# A nanobody series against a RelE/StbE family toxin

The starting design was a 123-residue nanobody that sat with all three CDRs and part of its framework against an addiction module toxin of the RelE/StbE family from Azospirillaceae. Nothing here was measured: the structures and the binding outcomes are all predictions.

Target sequence: MKVRWTRPATRNLMDIHDYLSQFNSAAALKLVKSLRAQAQGLGSHPQKGRQGRINGTRELVISGADFIIAYQITENSVDILAIRHTARDWPARLDR

Starting nanobody: EVQLVESGGGVVQPGRSLRLSCAASGFTISNYAVHWVRQAPGKGLEWIGNIYNLGVTFYNPSLKSLVTISRDDSTNTLYLQMNSLRAEDTAIYYCARADYSDPDYSGNGFAYWGKGTLVTVSS

Here is the predicted structure of the unmutated complex.
């Protein structure tokens, strides 16, 4: 299936790159390339993610990097809706 | 069950180096982001850094010149190398991992923690 990127998802990926580049720019680029590749892979395996928090959406958990890719499946495409970190204040805040 | 067990703590002199280990069981360490965190006496938790499944690492900027995180996938073990230790590095050191099994996960931080290993930097 065709993979479509929404403007919010594209902005999320750019923001992740910009934020993480403050810590390690080479690592940030490698991570962003991996997130993009995994999102593109949903075109071949649209059912790979779990049922999402919002009705009608799905979520691909990126356990190796603490990110979630939110998407939906339409008749003709997989639409990438958002990419978010699994912790809301990561890495600035830790709970125990 | 997921378990994390830290080791390698002890009493060290200022200026020395120390390597801590975190043995993981119940999951394959190379499939998860895993983190080092510490807590000095009477203080809150301080994030040290992490390693992702891609092998890339991110560090707390205040510590990045002093620490190195690595992983041995064949032994399912995470390492923290600390150099030029100072008295303020005295803390309990933990390894930690998030829980991805709950789609309603709303917590900030980590669901799985080790019991910690104490490092005391003392002359």
């Amino acid at each position: 299936m065709k993979v479509r990127w929404t403007r919010p998802a594209t902005r999320n990926l750019m923001d992740i790159h910009d934020y993480l580049s403050q810590f390690n720019s080479a690592a940030a680029l490698k991570l962003v390339k991996s997130l993009r590749a995994q999102a593109q892979g949903l075109g071949s395996h649209p059912q790979k993610g779990r049922q999402g928090r919002i009705n009608g959406t799905r979520e691909l958990v990126i356990s190796g990097a603490d990110f979630i890719i939110a998407y939906q499946i339409t008749e003709n495409s997989v639409d990438i809706l958002a990419i978010r970190h699994t912790a809301r204040d990561w890495p600035a805040r830790l709970d125990r | 069950e997921v378990q994390l067990v830290e080791s390698g703590g002890g009493v060290v002199q200022p200026g020395r180096s120390l390597r801590l280990s975190c043995a993981a069981s119940g999951f394959t360490i190379s499939n998860y982001a895993v983190h080092w965190v510490r807590q000095a006496p009477g203080k809150g938790l301080e994030w040290i850094g992490n390693i992702y499944n891609l092998g890339v690492t991110f560090y707390n900027p205040s510590l990045k010149s002093l620490v190195t995180i690595s992983r041995d996938d064949s032994t399912n073990t995470l390492y923290l190398q600390m150099n030029s230790l100072r008295a303020e590095d005295t803390a309990i050191y933990y390894c930690a991992r998030a829980d991805y099994s709950d789609p309603d996960y709303s917590g900030n931080g980590f669901a799985y923690w080790g019991k910690g290993t104490l490092v005391t930097v003392s002359s």

Numbering is sequential along each chain and follows no antibody scheme. CDR1 and the binder's Asn53 hydrogen bonded to the target's Ser63–Gly64 loop, while the binder's His35 and Tyr100 bonded to target Asp66 on the adjoining strand. CDR2 lay along the target's helical surface from Leu20 to Leu31, and framework residues Val37 and Trp47 met its C-terminal tail. Each candidate was made from, and compared with, the best design so far, called the parent. All replacements were in the binder.

1. Ala33→Lys in CDR1 and Tyr100→Asn in CDR3 left predicted binding about the same. In a shifted pose, Asn100 gave up the tyrosine's contacts for target Gly64 and Ala65, while Lys33 formed salt bridges with target Asp66 and Asp89. The new charge pairs may have offset the loss of the ring. The starting design remained the parent.

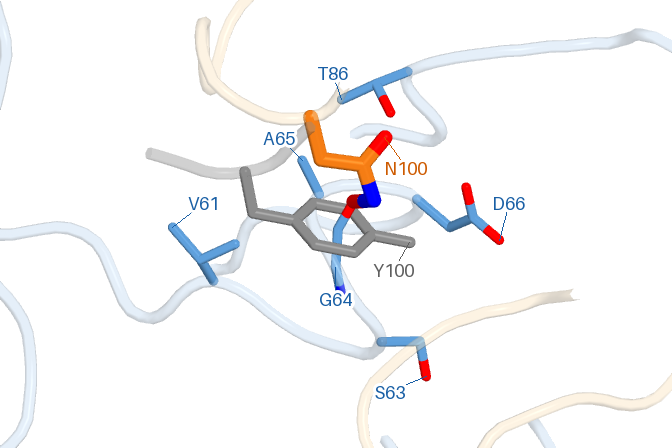
Tyr100→Asn, with the old side chain gray, the new one orange, and target residues including Val61, Gly64 and Asp66 blue. Each close-up shows one of several predicted models, with close polar atoms joined by dashes; the text counts only contacts that most of the models share.

2. Tyr52→Asn in CDR2 with Ser106→Ala in CDR3 gave a poorer predicted binder. Tyr52 had rested against target Leu31, Gly64, Ala65 and Trp90, a largely nonpolar patch that a short amide would probably cover badly. Ser106 had only brushed two target arginines. The candidate could not be placed reliably, so its own contacts are unknown.

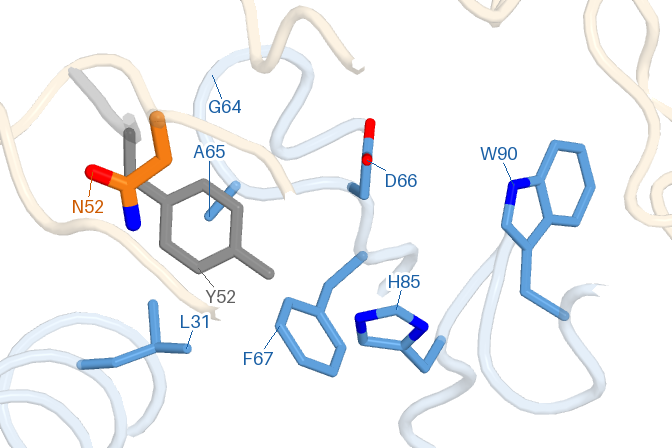
Tyr52→Asn near target Leu31, Gly64, Ala65 and Trp90.

3. With Asn31→Asp in CDR1 and Tyr59→Asn in CDR2, the candidate ranked lower. Asn31 had held target Ser63 and Gly64 through its backbone, which aspartate could also do, and Tyr59 had merely grazed target Phe23. No dependable pose emerged, and the old contacts do not explain the decline.

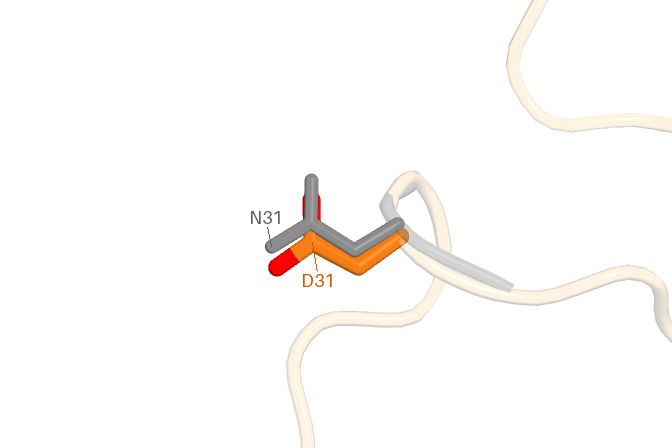
Asn31→Asp, with no target residue near enough to draw.

4. Tyr52→Gln, combined with Ala98→Asp and Pro103→Arg in CDR3, weakened the modelled interaction. The new pose was uncertain, but the parent's geometry suggested three possible problems. Glutamine put a polar group on the nonpolar patch, Asp98 brought negative charge near target Asp66, and Arg103 placed positive charge where proline had leaned on target Arg50.

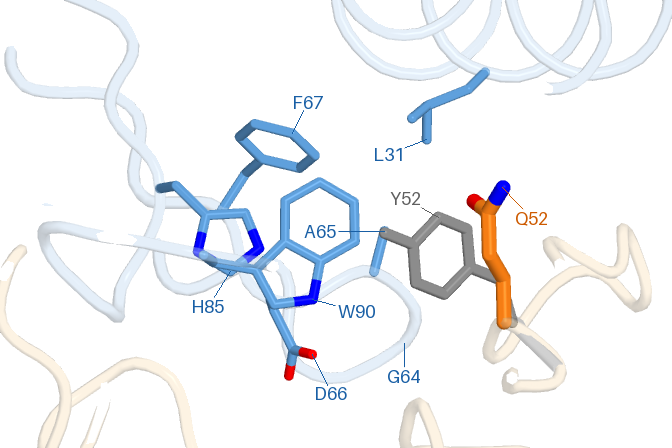
Tyr52→Gln laid onto the parent's pose, near target Leu31, Ala65 and Trp90.

5. Leu54→Ile and Phe58→Leu in CDR2, together with Ala98→Arg, gave a better predicted binder. Where alanine had scarcely reached target Asp66, Arg98 formed a salt bridge with it, also touching target His85 and bonding to the backbone of target Arg96. Ile54 stayed against target Lys30 but lost a backbone hydrogen bond, and Leu58 kept only target Phe23. Arginine was thus the likeliest contributor, though it was not tested alone. All three replacements were carried forward.

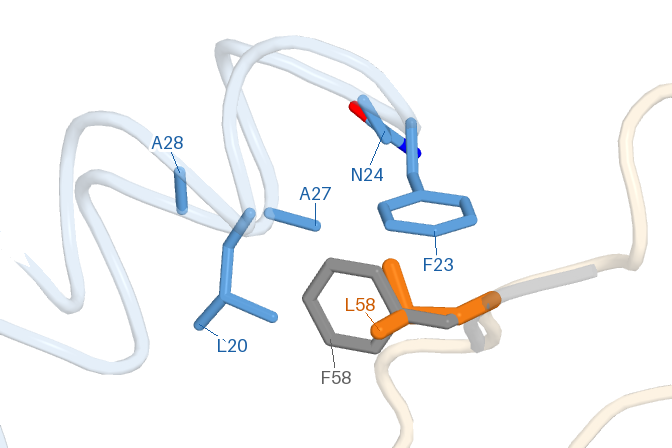
Phe58→Leu beside target Leu20, Phe23, Asn24 and Ala27.

6. After Tyr52→His and Leu58→Pro, predicted binding was far weaker. In the parent, Tyr52 covered target Leu31 and Ala65, and Leu58 met target Phe23. Histidine is smaller and more polar than tyrosine, and proline may have distorted the strand leaving CDR2, but there was no trustworthy pose in which to check either idea.

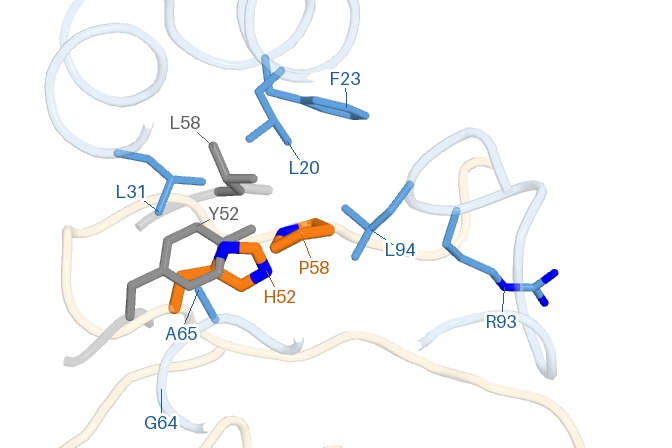
Tyr52→His and Leu58→Pro with target Phe23, Leu31 and Ala65.

7. Pro103→Gly and Gly107→Glu, both in CDR3, made no appreciable difference to the ranking. Both sat at the rim of the interface, which may explain the tolerance. Gly103 still skimmed target Arg50, and Glu107 found no lasting partner, although the glycine it replaced had been near target Arg88. Neither was kept.

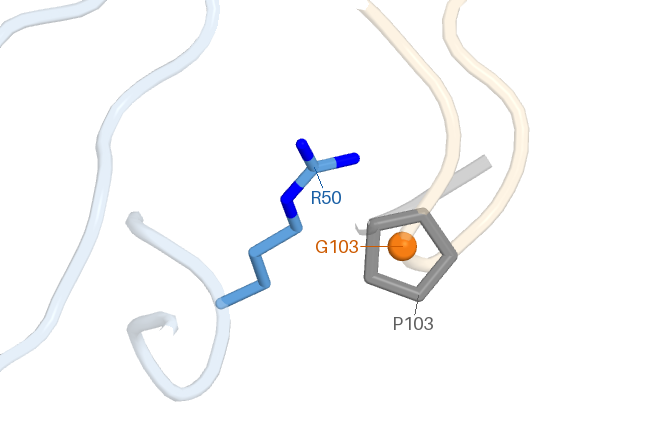
Pro103→Gly beside target Arg50.

8. A candidate carrying Tyr52→Ile, Leu58→Thr and, in CDR3, Phe110→Glu ranked about level with the parent. Ile52 retained target Ala65 but not Leu31, Thr58 still met target Phe23, and Glu110 let go of target Arg96. The pose shifted and Arg98 lost its salt bridge, while the binder's Ala33 and His35 gained contacts that may have compensated. A nonpolar side chain without a ring was apparently acceptable at 52 in this setting. The parent stayed.

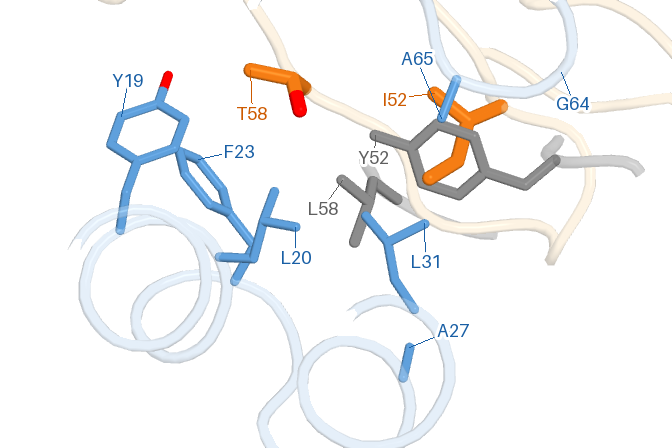
Tyr52→Ile and Leu58→Thr with target Phe23, Leu31 and Ala65.

9. Ile29→Leu in CDR1 and Val56→Ile in CDR2 left the modelled interaction essentially unchanged. Position 29 had no persistent contact with either side chain, and Ile56 lay against target Ala27 and Lys30 just as valine had. The extra carbon reached no new partner, and these conservative replacements were not retained.

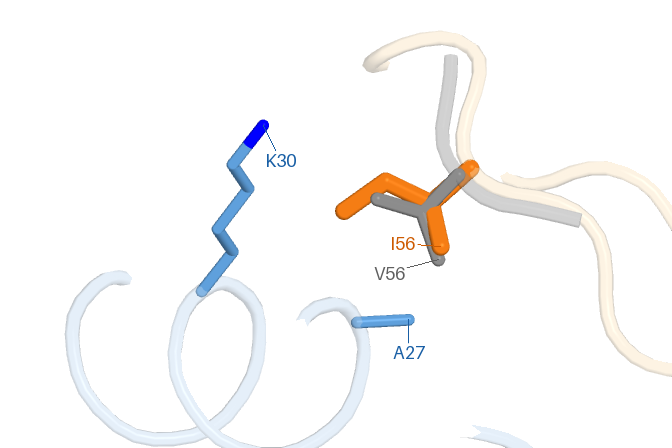
Val56→Ile beside target Ala27 and Lys30.

10. Tyr52→Leu with Arg98→Ala made the nanobody far less likely to bind, by the model. Alanine could supply neither the salt bridge to target Asp66 nor the reach to target His85, and leucine offered less surface to target Leu31 and Ala65. The complex could not be modelled with confidence. Shrinking both side chains may have removed too much support at once.

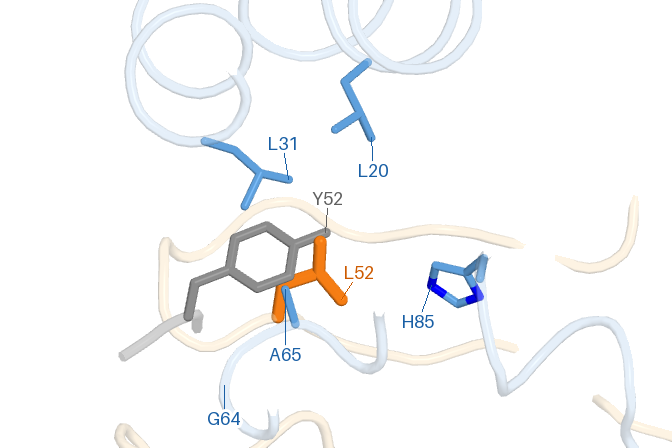
Tyr52→Leu near target Leu20, Leu31 and Ala65.

11. With Thr57→Ser in CDR2 and Phe110→Asp, the candidate ranked higher. Ser57 only brushed target Asn24, and Asp110 lost the phenylalanine's contact with target Arg96, so the replaced residues do not explain the gain directly. Elsewhere, the binder's His35, Leu45 and Trp47 picked up target Trp90, Pro91 and Phe23, respectively. Arg98 left target Asp66 and lay by target Thr86 and Trp90, suggesting that its salt bridge was dispensable. This became the parent.

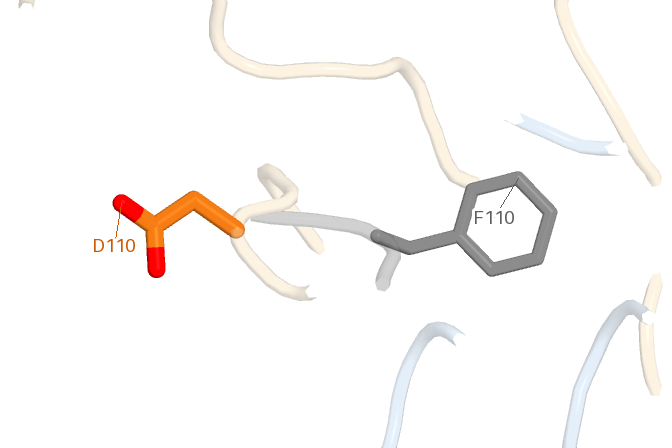
Phe110→Asp, with the old binder laid onto the new pose and no target residue near enough to draw.

12. His35→Trp in CDR1, Tyr52→Trp and Ala96→Tyr in CDR3 produced a poorer predicted binder. Trp35 preserved the hydrogen bond to target Asp66, and Trp52 extended to target Leu20 and Ala27, but Tyr96 lost alanine's contact with target Trp90. The pose moved, and the binder's Leu45, Trp47 and Ile54 each lost a partner. Three larger side chains may have been more than the existing fit could accommodate.

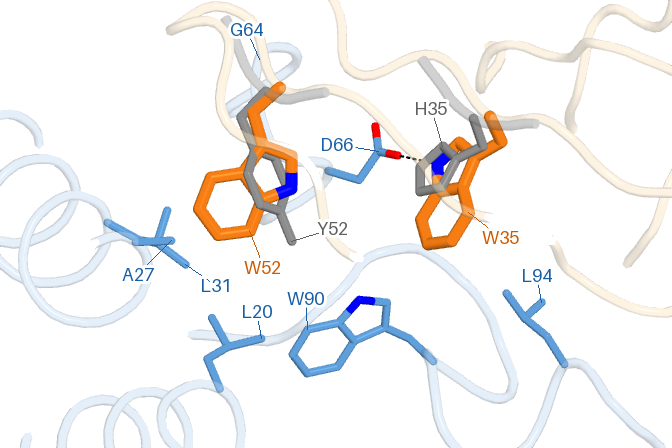
Tyr52→Trp and His35→Trp with target Leu31, Asp66, Trp90 and Leu94.

13. The combination of His35→Tyr, Ile54→Trp and Arg98→Asn ranked far lower. Locally it looked reasonable: Tyr35 and Asn98 both hydrogen bonded to target Asp66, and Trp54 added target Ala65. However, position 98 no longer held target Thr86 or Trp90, Tyr100 lost its bond to that threonine, and Tyr52 and Leu58 came off the target's helical surface. Those losses plausibly outweighed the additions.

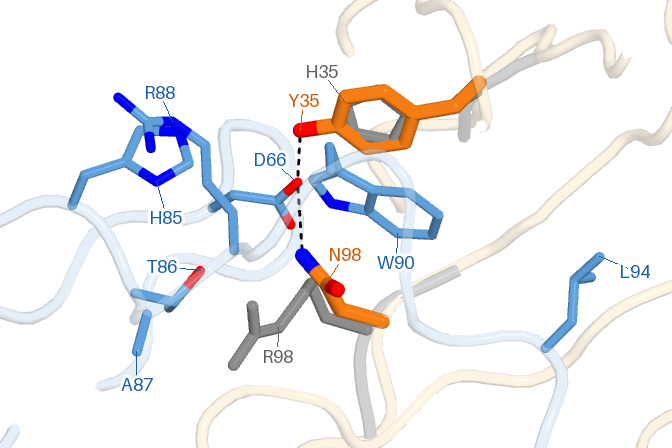
Arg98→Asn and His35→Tyr near target Asp66, Thr86 and Trp90.

14. Predicted binding was weaker with Ile54→Leu and Tyr100→Trp. Leu54 kept its neighbours and regained a backbone bond to target Lys30. Trp100 covered much the same surface as tyrosine, including target Val61 and Ile68, but lost the hydrogen bonds to target Asp66 and Thr86. That points to a role for the tyrosine hydroxyl, although the paired change leaves room for doubt.

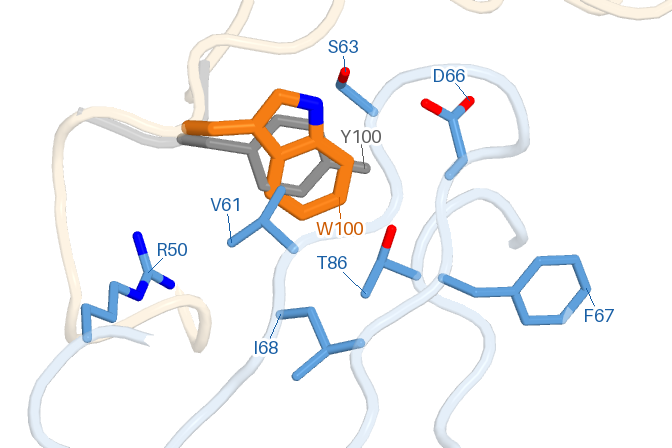
Tyr100→Trp among target Val61, Asp66, Ile68 and Thr86.

15. Tyr32→Arg in CDR1, with Tyr100→Arg and Tyr105→Pro in CDR3, made the modelled interaction much weaker. Arg32 still met target Ser63, and position 105 remained peripheral. Arg100, however, only grazed target Val61 and Ser63, with none of tyrosine's hydrogen bonds. The pose shifted, and Arg98 parted from target Thr86. A flexible cation probably suited this partly nonpolar site near target Arg50 poorly.

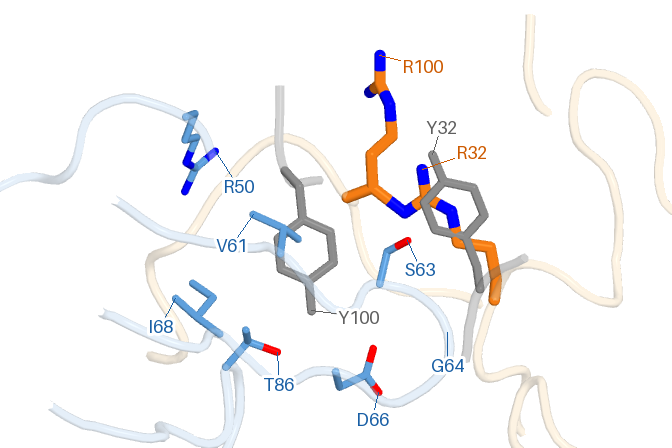
Tyr100→Arg and Tyr32→Arg with target Arg50, Val61, Ser63 and Asp66.

16. Pairing Asn31→Asp with Tyr52→Gln gave a far poorer predicted binder. Asp31 preserved both backbone bonds to the target loop. Gln52 kept target Ala65, but both it and Ile54 lost target Leu31, and Arg98 lost target Thr86. This fitted a preference for nonpolar character at 52, though Asp31 had also appeared in a lower-ranked candidate and its charge may have contributed.

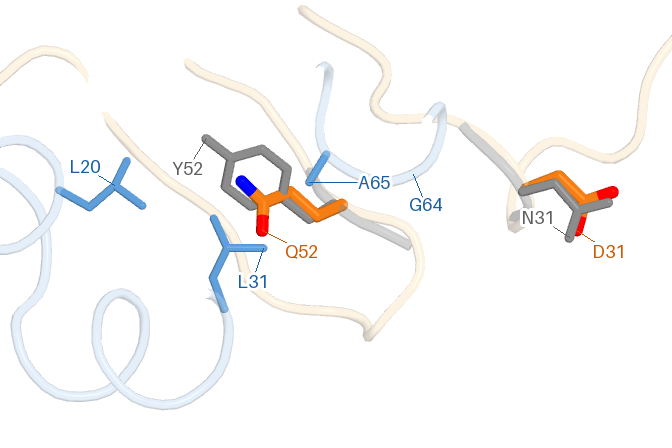
Tyr52→Gln and Asn31→Asp with target Leu31, Gly64 and Ala65.

17. With Tyr100→Arg and Tyr105→Asn, the design was much less likely to bind, by the model. Asn105 gained a contact with target Thr86, but Arg100 again made only glancing contacts, and CDR1 loosened its hold on target Ser63 and Ala65. Since Tyr32 was intact this time, arginine at 100 was the simplest explanation for both this result and that of candidate 15.

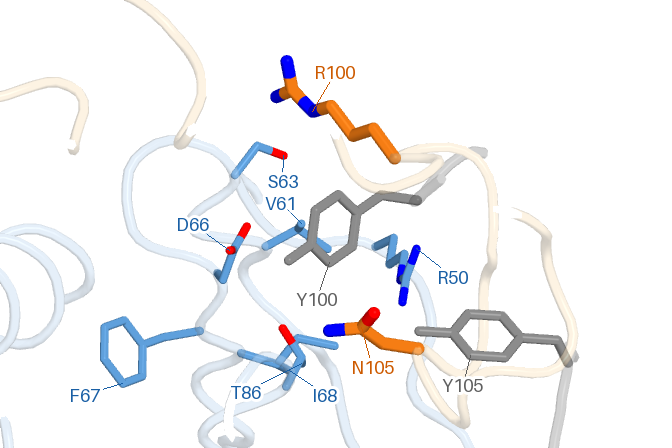
Tyr100→Arg and Tyr105→Asn near target Val61, Asp66 and Thr86.

18. Leu58→Phe and Asp110→Phe, both returns to the starting residues, strengthened the modelled interaction. In a shifted pose, Phe58 exchanged target Phe23 for Leu20 and Ala27, a nonpolar surface suited to a broad ring, while Phe110 just skimmed target Asp95. The binder's Trp47 moved onto target Leu94 and Asp95, and Tyr52 regained target Gly64. Either replacement, or the resettling as a whole, could have been responsible. Both were carried forward.

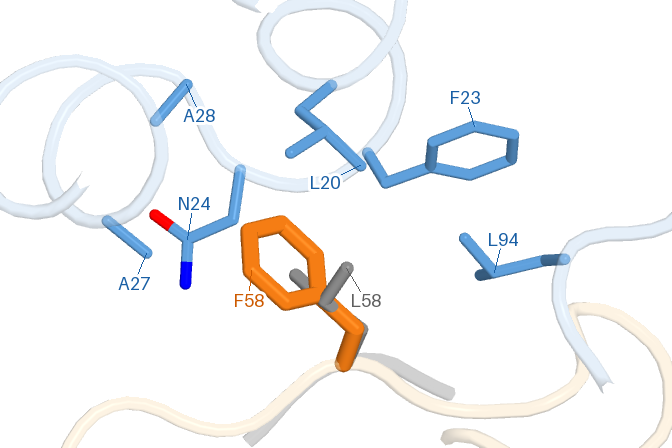
Leu58→Phe beside target Leu20, Phe23 and Ala27.

19. Tyr52→Leu and Ser106→Glu left predicted binding about where it was. Leu52 held target Leu31 and Ala65 but lost Gly64, and Glu106 formed a salt bridge with target Arg53, where serine had only brushed target Arg88. Either leucine was an adequate substitute, with Arg98 now present, or the charge pair masked its cost. The parent was retained.

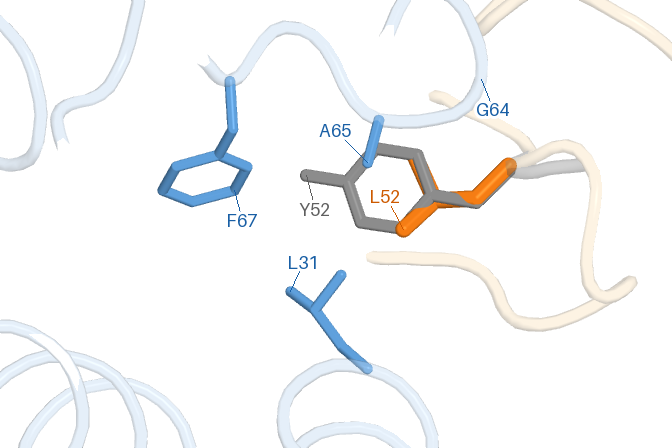
Tyr52→Leu near target Leu31, Gly64, Ala65 and Phe67.

The best design was candidate 18, which differed from the start by Leu54→Ile, Thr57→Ser and Ala98→Arg. It ranked far higher than the starting design, and its interface was predicted with moderate confidence.

Final nanobody: EVQLVESGGGVVQPGRSLRLSCAASGFTISNYAVHWVRQAPGKGLEWIGNIYNIGVSFYNPSLKSLVTISRDDSTNTLYLQMNSLRAEDTAIYYCARRDYSDPDYSGNGFAYWGKGTLVTVSS

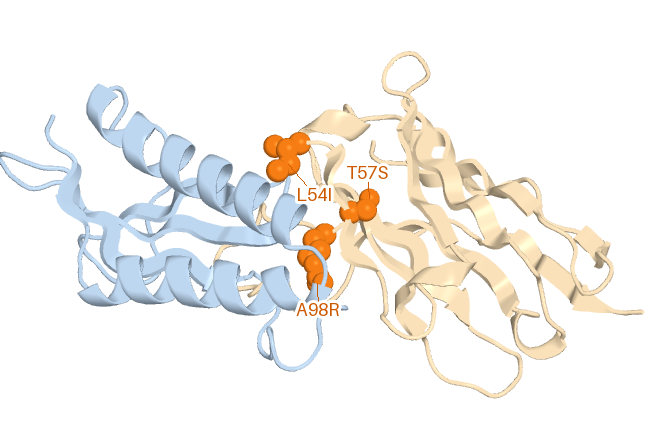
The final complex, with the target pale blue, the binder pale orange and side chains that differ from the start as orange spheres.

The predictions favored a binder that gripped the target's Ser63–Gly64 loop through the backbone of positions 31, 33 and 53, and surrounded target Asp66 with His35, Arg98 and Tyr100. At 98 they favored a long, positive side chain, even though its partners varied with the pose. At 100 they favored tyrosine, which supplied both a ring for the surface around target Val61 and a hydroxyl for hydrogen bonding. Against the target's helices, they favored nonpolar CDR2 residues: Tyr52, Ile54, Val56 and Phe58, with leucine or isoleucine tolerated at 52 in some combinations.

Because replacements always came in groups, the preference at any one position remains an inference. With that limit, the predictions argued against asparagine, glutamine or histidine at 52, arginine or tryptophan at 100, short or acidic residues at 98, and several bulky additions at once. Aspartate at 31 and proline at 58 were also suspect. Rim positions such as 106 and 107 appeared more forgiving, provided the central hydrogen bonds and the nonpolar cover on the helices largely stayed in place.